# Nanobody variants against dihydroneopterin aldolase

Target, dihydroneopterin aldolase from Campylobacterota: MKIYIEDLSFEAIIGILDFEREKEQKVIINLTLDYHYTQENFVNYADVAALIKSRIQEQKFLLLEDALLDLSKILKKKFSPIQQLSLKITKPSILPDCRVSVADSFHFES

Starting nanobody (VHH): QLQLVESGGGLVQPGGSLRLSCEASGFTVSTSDMAWYRQAPGKQRELVAFIYRDGHTYYADSVKGRFTISRDNAKNTVYLQMNSLRPEDTAIYYCAKIEVISGTTYKKYWGKGTPVTVSS

The two are predicted to dock like this:
């Protein structure tokens, strides 16, 4: 079973720059996950989205690659059926002429 | 030339404490963003603690309340005080300097690491 969460958007404190520590910015999340579906063991996409949003807003990450790693761990812990996870974090307003994203993929052995 | 030399690792019992040191040369700690990372066998290197150049700190959730990052600007040294150590804290601990190149681009400079083992 594959789930796509596209353009999950919210405000958060994220980033290492002085103004990023003082003021929230828009963050856009794109996620693809693969999981082993059973009648007793399904992944609710609304719960995945809520966890991503709450974790980012609570942790106030400094570097995006550290955020990606942290999110992959907490998502696998909360949703153990996840087999593979691709995450992309976008800061759409950080540069005047473009949108900037960092992405990674995570494969879990079980 | 930039160097980071970690020390203070070792074997400690659960519940014990260690203080790691990172002596920097080739740059000034007080005007730099500094971090401690750790890497357990078979795991990816993960952020443990961060000290921003203005003195603000950040901690990974797994170590909040147990670990403290600090610096001594006169000695150009960054510290990690690790209290209430647990077996899951077993890892090689790396000091890092984080250099922001632009608003979205940065470079990490690593030390060689110091091993920490927490076991009964």
């Amino acid at each position: 079973m594959k789930i796509y969460i596209e353009d999950l958007s919210f405000e958060a404190i994220i980033g290492i720059l002085d103004f990023e520590r003082e003021k929230e910015q828009k963050v856009i999340i794109n996620l693809t996950l693969d999981y082993h579906y059973t009648q007793e063991n399904f992944v609710n996409y609304a719960d995945v989205a809520a966890l991503i949003k709450s974790r980012i807003q609570e942790q106030k990450f400094l570097l995006l690659e550290d955020a990606l790693l942290d999110l992959s761990k907490i998502l696998k812990k909360k949703f153990s059926p996840i087999q593979q996870l691709s995450l992309k974090i976008t800061k759409p307003s950080i540069l005047p002429d473009c949108r900037v994203s960092v992405a990674d993929s995570f494969h879990f052995e079980s | 030339q930039l160097q980071l030399v970690e020390s203070g690792g070792g074997l400690v019992q659960p519940g014990g404490s260690l203080r790691l040191s990172c002596e920097a040369s080739g740059f000034t700690v007080s005007t730099s963003d500094m971090a401690w990372y750790r890497q357990a066998p078979g795991k990816q290197r993960e952020l443990v603690a961060f000290i921003y150049r203005d003195g603000h700190t950040y901690y990974a959730d797994s170590v909040k309340g147990r670990f403290t990052i600090s610096r001594d600007n006169a000695k150009n040294t960054v510290y990690l005080q690790m209290n209430s150590l647990r077996p899951e804290d077993t890892a090689i601990y790396y000091c890092a300097k984080i250099e922001v190149i632009s608003g979205t681009t940065y470079k990490k400079y690593w030390g060689k690491g110091t091993p920490v083992t927490v076991s009964s």

The target site combined hydrophobic loop residues (Ile16, Leu17, Leu62, Leu63, Ile94, Leu95) with charged helix residues (Arg55, Glu65, Asp66, Lys73). The starting nanobody covered the loops mainly with CDR2 and CDR3, while its framework met the helices. Numbering is sequential along each chain and follows no antibody scheme.

All structures and binding effects were computed, not measured. Each variant was built on and compared with the baseline, the best design up to that point.

## Val100Ile + Gly103Pro + Tyr106Arg

Val100Ile + Gly103Pro + Tyr106Arg, all in CDR3, weakened the modelled interaction. Binder Val100 had rested on target Ile16 and Leu17, Gly103 had grazed Leu17 and Ile94, and Tyr106 had covered Leu63. A charge beside leucine or a proline-stiffened loop could have been costly, but the variant had no reliable pose to inspect.

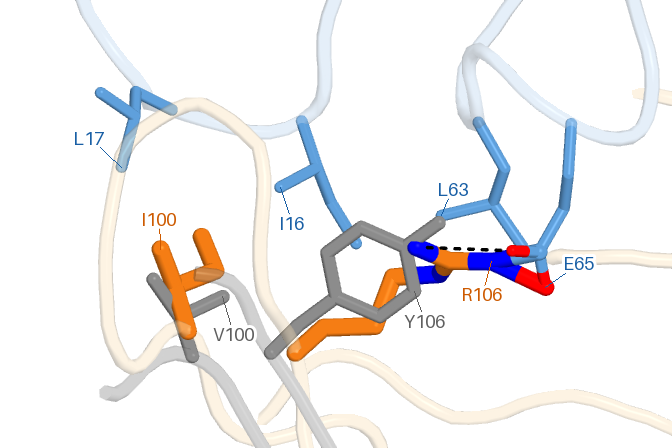
Tyr106Arg and Val100Ile near target Ile16, Leu17, Leu63 and Glu65, with old side chains gray, new ones orange and target residues blue. Here and below, any dashes link polar atoms that lie close in one sampled model; a bond that most other predictions lack is treated as absent in the text.

## Tyr58Glu

Computed binding went down with Tyr58Glu in CDR2. The tyrosine had lain against target Leu62, a nonpolar partner probably ill suited to a carboxylate. The new complex could not be placed with confidence.

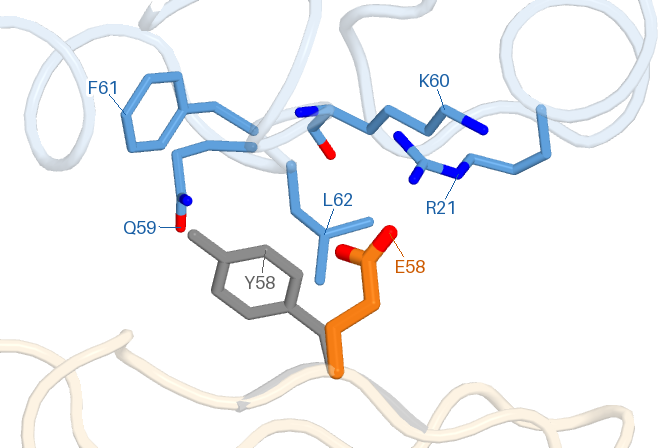
Tyr58Glu overlaid on the baseline pose, near target Arg21, Gln59, Lys60 and Leu62.

## Tyr52Asn

Tyr52Asn in CDR2 also lowered computed binding. The tyrosine had packed against target Ile16 and hydrogen-bonded to Asp18 and the backbone of both residues. Asparagine may have offered too little reach and nonpolar surface, though its pose was uncertain.

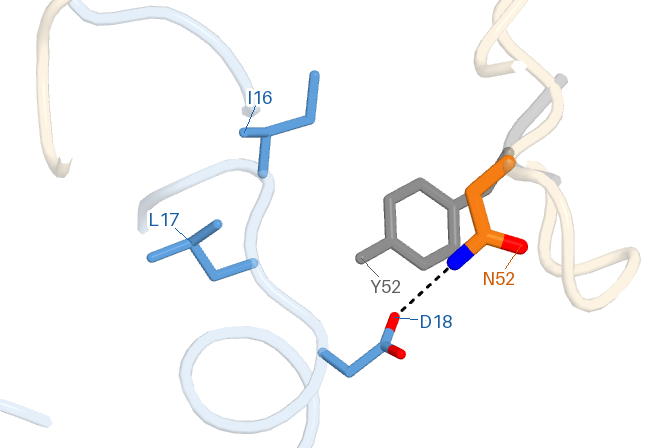
Tyr52Asn beside target Ile16, Leu17 and Asp18.

## Lys108His

With Lys108His in CDR3, the modelled interaction got weaker. Lysine had formed a salt bridge with target Glu65, which the shorter, mostly neutral histidine was unlikely to preserve. No dependable pose emerged.

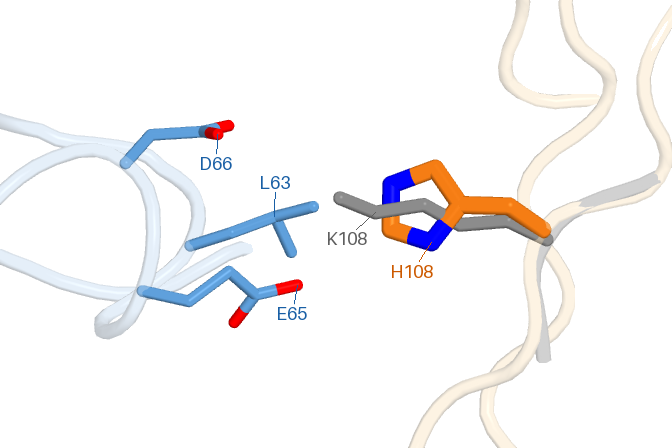
Lys108His overlaid on the baseline pose, near target Leu63, Glu65 and Asp66.

## Tyr58Glu + Tyr106Pro + Lys108Met

Tyr58Glu + Tyr106Pro + Lys108Met sent computed binding down, leaving the starting design as the baseline. The replacements removed the rings on target Leu62 and Leu63 and the charge paired with Glu65. Any of these losses could have mattered, and the new arrangement was unresolved.

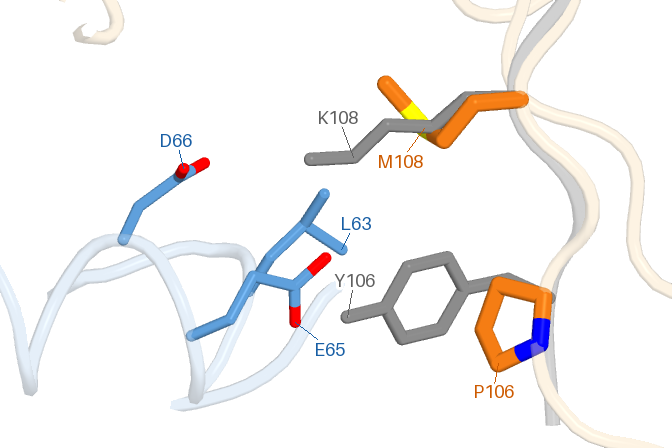
Tyr106Pro and Lys108Met overlaid on the baseline pose, near target Leu63, Glu65 and Asp66.

## Tyr52Phe + Tyr58Val + Gly103Ile

Tyr52Phe + Tyr58Val + Gly103Ile strengthened the modelled interaction and became the baseline. Where glycine had hardly reached the target, Ile103 lay against Leu17, Phe19, Ile94 and Leu95. Binder Phe52 gave up the tyrosine's hydrogen bonds and moved from target Ile16 to Leu62, which Val58 also touched.

Binder Asp33 and Val100 lost target Ile16, and binder Leu47 lost Asp66. Hydrophobic burial at 103 plausibly outweighed these losses, although that replacement was never tested alone.

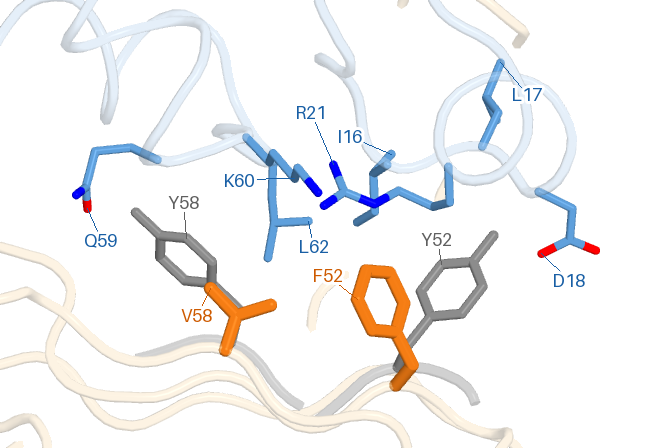
Tyr52Phe and Tyr58Val among target Ile16, Asp18, Arg21 and Leu62.

## Phe52Leu

Computed binding went up sharply with Phe52Leu, which was carried forward. Leucine reached both target Ile16 and Leu62, whereas phenylalanine had met only Leu62. Binder Asp33 and Leu47 regained their contacts, and Phe50 added target Leu63. The smaller side chain seemed to let this version of the binder seat more closely.

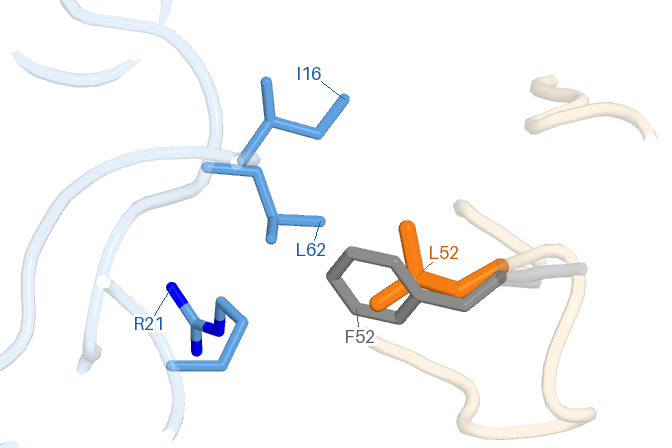
Phe52Leu beside target Ile16, Arg21 and Leu62.

## Phe50Ile + Leu52Lys + Val58Tyr

Phe50Ile + Leu52Lys + Val58Tyr left computed binding about level, so the baseline stayed. Binder Ile50 kept target Leu62 but lost Ile16 and Leu63. Lys52 traded hydrophobic packing for a hydrogen bond to the target's Ile16 backbone and a salt bridge with Asp18, while Tyr58 added target Arg21. Binder Asp54, however, came close to the like-charged Asp18. Gains and losses may have cancelled.

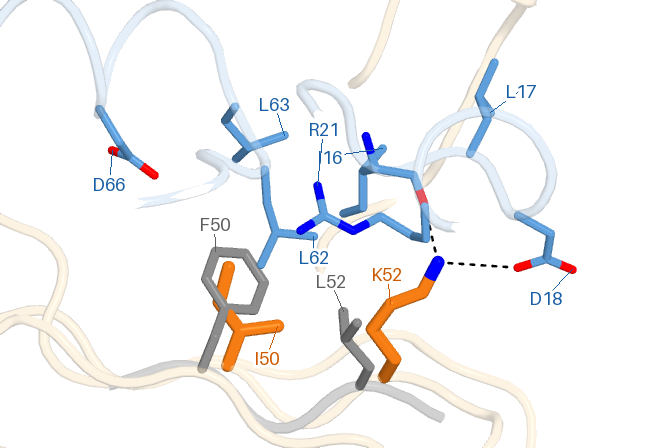
Leu52Lys and Phe50Ile among target Ile16, Asp18, Leu62 and Leu63.

## Leu52Tyr + Ile103Pro + Tyr106Leu

The modelled interaction got much weaker with Leu52Tyr + Ile103Pro + Tyr106Leu, and the nanobody docked differently. Its Pro103 left the target patch around Phe19 for Asp66 and a backbone hydrogen bond with Leu62. Binder Leu106 met Ile16 and Leu62 in place of Leu63 and Glu65, and Tyr52 kept only target Ile16. The new contacts apparently could not compensate for those abandoned.

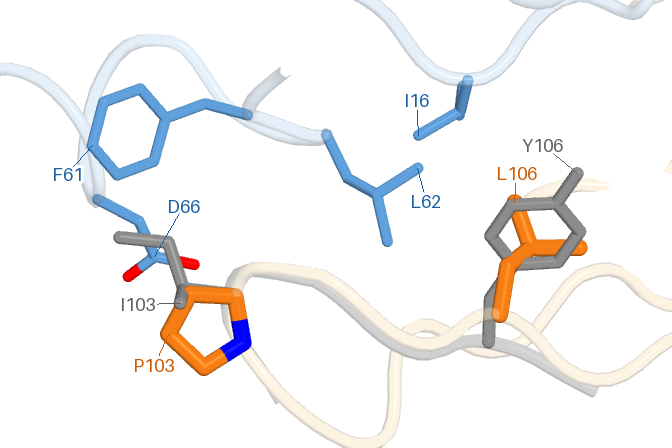
Ile103Pro and Tyr106Leu near target Ile16, Phe61, Leu62 and Asp66, with the baseline binder laid onto the variant's pose.

## Leu52Tyr + Ser102Thr + Lys108Leu

Leu52Tyr + Ser102Thr + Lys108Leu brought computed binding down steeply and gave no trustworthy pose. Binder Ser102 had lacked a steady partner, so the likelier causes were disturbing the fit of Leu52 on target Ile16 and Leu62, or removing the salt bridge to Glu65.

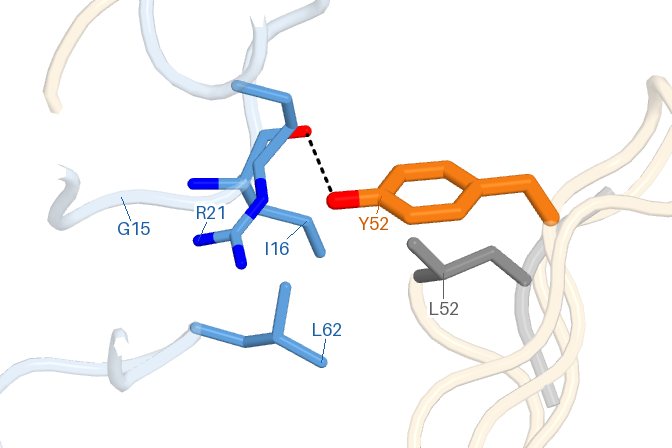
Leu52Tyr beside target Gly15, Ile16, Arg21 and Leu62.

## Val58Tyr

On its own, Val58Tyr made the modelled interaction stronger and entered the baseline. Valine had touched only target Leu62, while the longer aromatic side chain also reached Arg21, probably burying more surface. This suggested that Tyr58Val had earlier been a cost masked by its companion replacements.

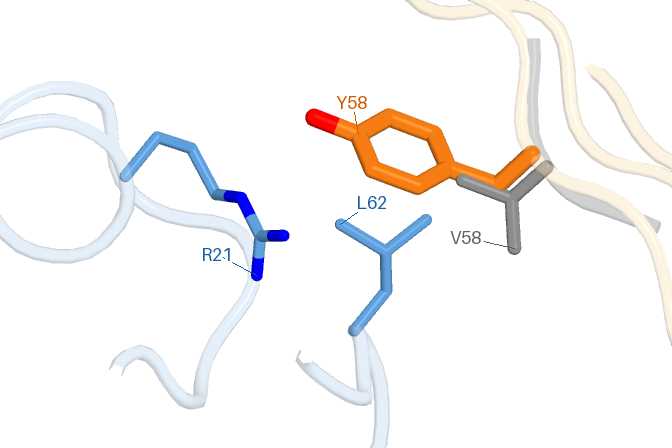
Val58Tyr beside target Arg21 and Leu62.

## Phe50Thr + Ile103Leu + Thr104Asn

After Phe50Thr + Ile103Leu + Thr104Asn, computed binding was far lower. Binder Thr50 retained target Leu62 but lost Ile16 and Leu63, and Leu103 lost Ile94. Asn104 stayed on target Val100 but exchanged packing against Leu95 for a hydrogen bond to Lys91. Binder Ile98 also left Leu63. Thinner hydrophobic coverage was a likely cause, though no single replacement could be blamed.

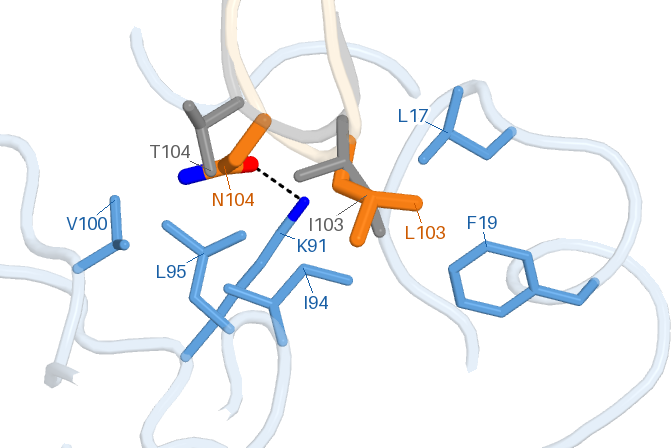
Ile103Leu and Thr104Asn among target Leu17, Phe19, Lys91, Ile94, Leu95 and Val100.

## Ile101Gly + Ile103Ser + Tyr106Ala

Ile101Gly + Ile103Ser + Tyr106Ala gave a weaker modelled interaction. Binder Ser103 held only target Ile94, and Ala106 kept Leu63 but lost the tyrosine's packing and hydrogen bond with Glu65. Binder Ile98 and Thr104 slipped off target Ile16 and Leu95, respectively. Position 101 had no stable contact before or after. The smaller side chains probably left CDR3 fitting loosely.

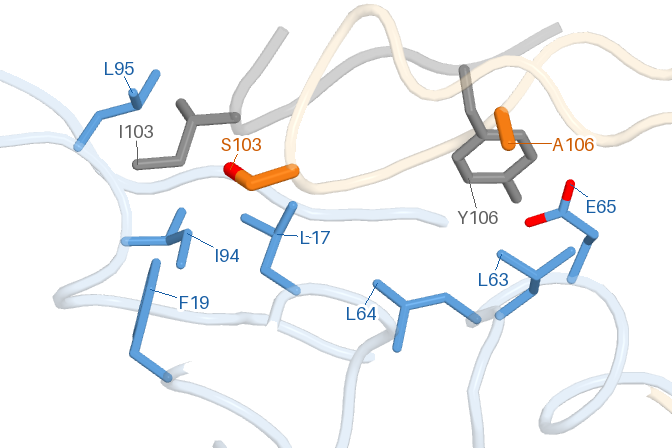
Ile103Ser and Tyr106Ala among target Leu17, Phe19, Leu63, Glu65, Ile94 and Leu95.

## Leu52Phe + Val100Ile + Ile103Leu

Computed binding went up with Leu52Phe + Val100Ile + Ile103Leu, and all three were kept. Binder Phe52 held target Ile16 and Leu62 and added Arg21. Ile100 stayed on target Leu17, and Leu103 kept Leu17, Phe19 and Leu95 but not Ile94. Binder Tyr58 shifted from target Arg21 to Lys60 and hydrogen-bonded to the backbone of Gln59, a residue that binder Asp61 now touched too. Binder Asp33 lost Ile16, and Phe50 lost Leu63.

Phenylalanine at 52 had fared much worse than leucine alongside Val58, so its value may have depended on neighbours such as Tyr58. The other replacements could also have supplied the gain.

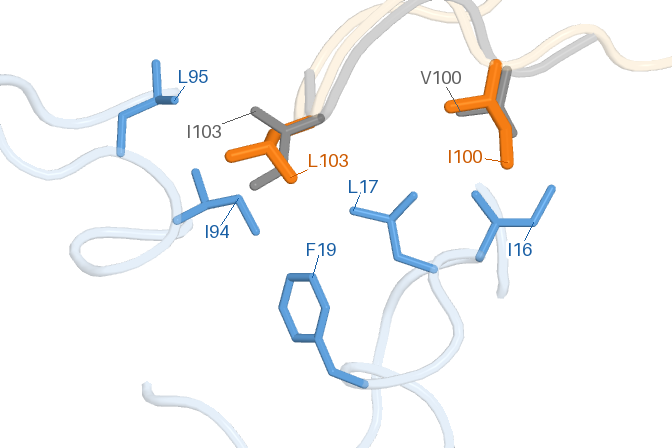
Ile103Leu and Val100Ile among target Ile16, Leu17, Phe19, Ile94 and Leu95.

## Phe52Tyr + Ile98Tyr + Leu103Ser

Phe52Tyr + Ile98Tyr + Leu103Ser greatly weakened the modelled interaction. Binder Phe52 and Ile98 had both leaned on target Ile16, where two tyrosines might have been crowded. Serine was unlikely to cover target Leu17, Phe19 and Leu95 as leucine had. Without a credible pose, both explanations remained tentative.

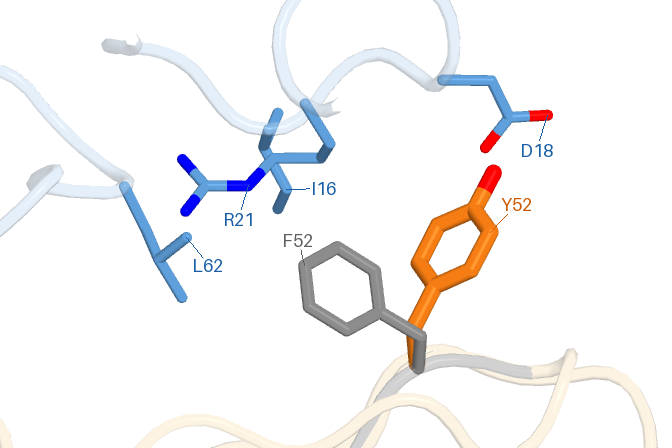
Phe52Tyr overlaid on the baseline pose, near target Ile16, Asp18, Arg21 and Leu62.

## Asp33Phe + Tyr58Thr + Tyr106Gly

Computed binding fell far with Asp33Phe + Tyr58Thr + Tyr106Gly. Binder Asp33, in CDR1, had no steady partner in the baseline, but Tyr58 had engaged target Gln59, Lys60 and Leu62, and Tyr106 had covered Ile16 and Leu63. Losing both rings was a plausible cause, as was added bulk at 33, but the variant's placement was too uncertain to tell.

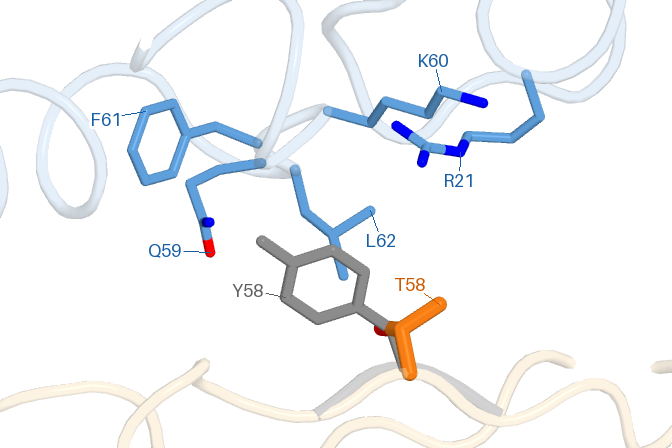
Tyr58Thr overlaid on the baseline pose, near target Arg21, Gln59, Lys60 and Leu62.

## The best design and what the target favors

The best design was the Leu52Phe + Val100Ile + Ile103Leu variant. It differed from the start by Tyr52Phe + Val100Ile + Gly103Leu, with a far stronger modelled interaction and a confidently predicted interface.

Final nanobody: QLQLVESGGGLVQPGGSLRLSCEASGFTVSTSDMAWYRQAPGKQRELVAFIFRDGHTYYADSVKGRFTISRDNAKNTVYLQMNSLRPEDTAIYYCAKIEIISLTTYKKYWGKGTPVTVSS

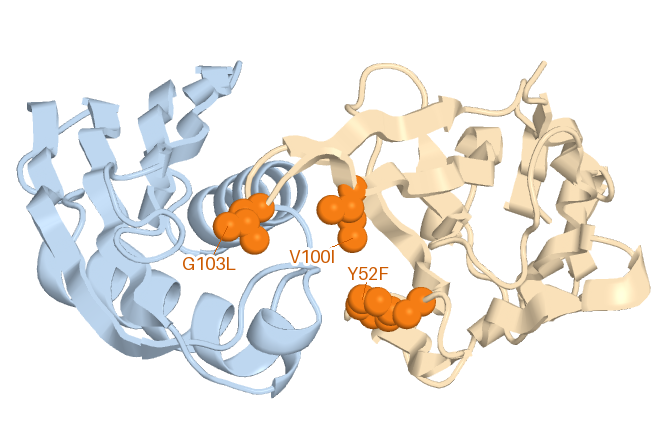
The final complex, with the target pale blue, the binder pale orange and side chains that differ from the start as orange spheres.

The predictions favored broad hydrophobic coverage of the target's loops. In CDR2, that meant Phe50 and leucine or phenylalanine at 52, depending on its neighbours, over target Ile16 and Leu62, with tyrosine preferred to valine or glutamate at 58. In CDR3, it meant isoleucine or leucine at 103 against target Leu17, Phe19 and Leu95, supported by binder Ile98, Ile100, Thr104 and Tyr106, although these positions were only varied in combinations.

Charge pairing completed the predicted interface. Binder Lys108 was favored opposite target Glu65. Framework Glu46 and Asp61 paired with target Lys73 and Arg55, and binder Tyr37 hydrogen-bonded to Asp66, though none of these three was varied.

The predictions argued directly against Asn52, Glu58 and His108 in the binder. With less certainty, they also disfavored a return to tyrosine at 52, threonine at 50, proline or serine at 103, and loss of the aromatic ring at 106.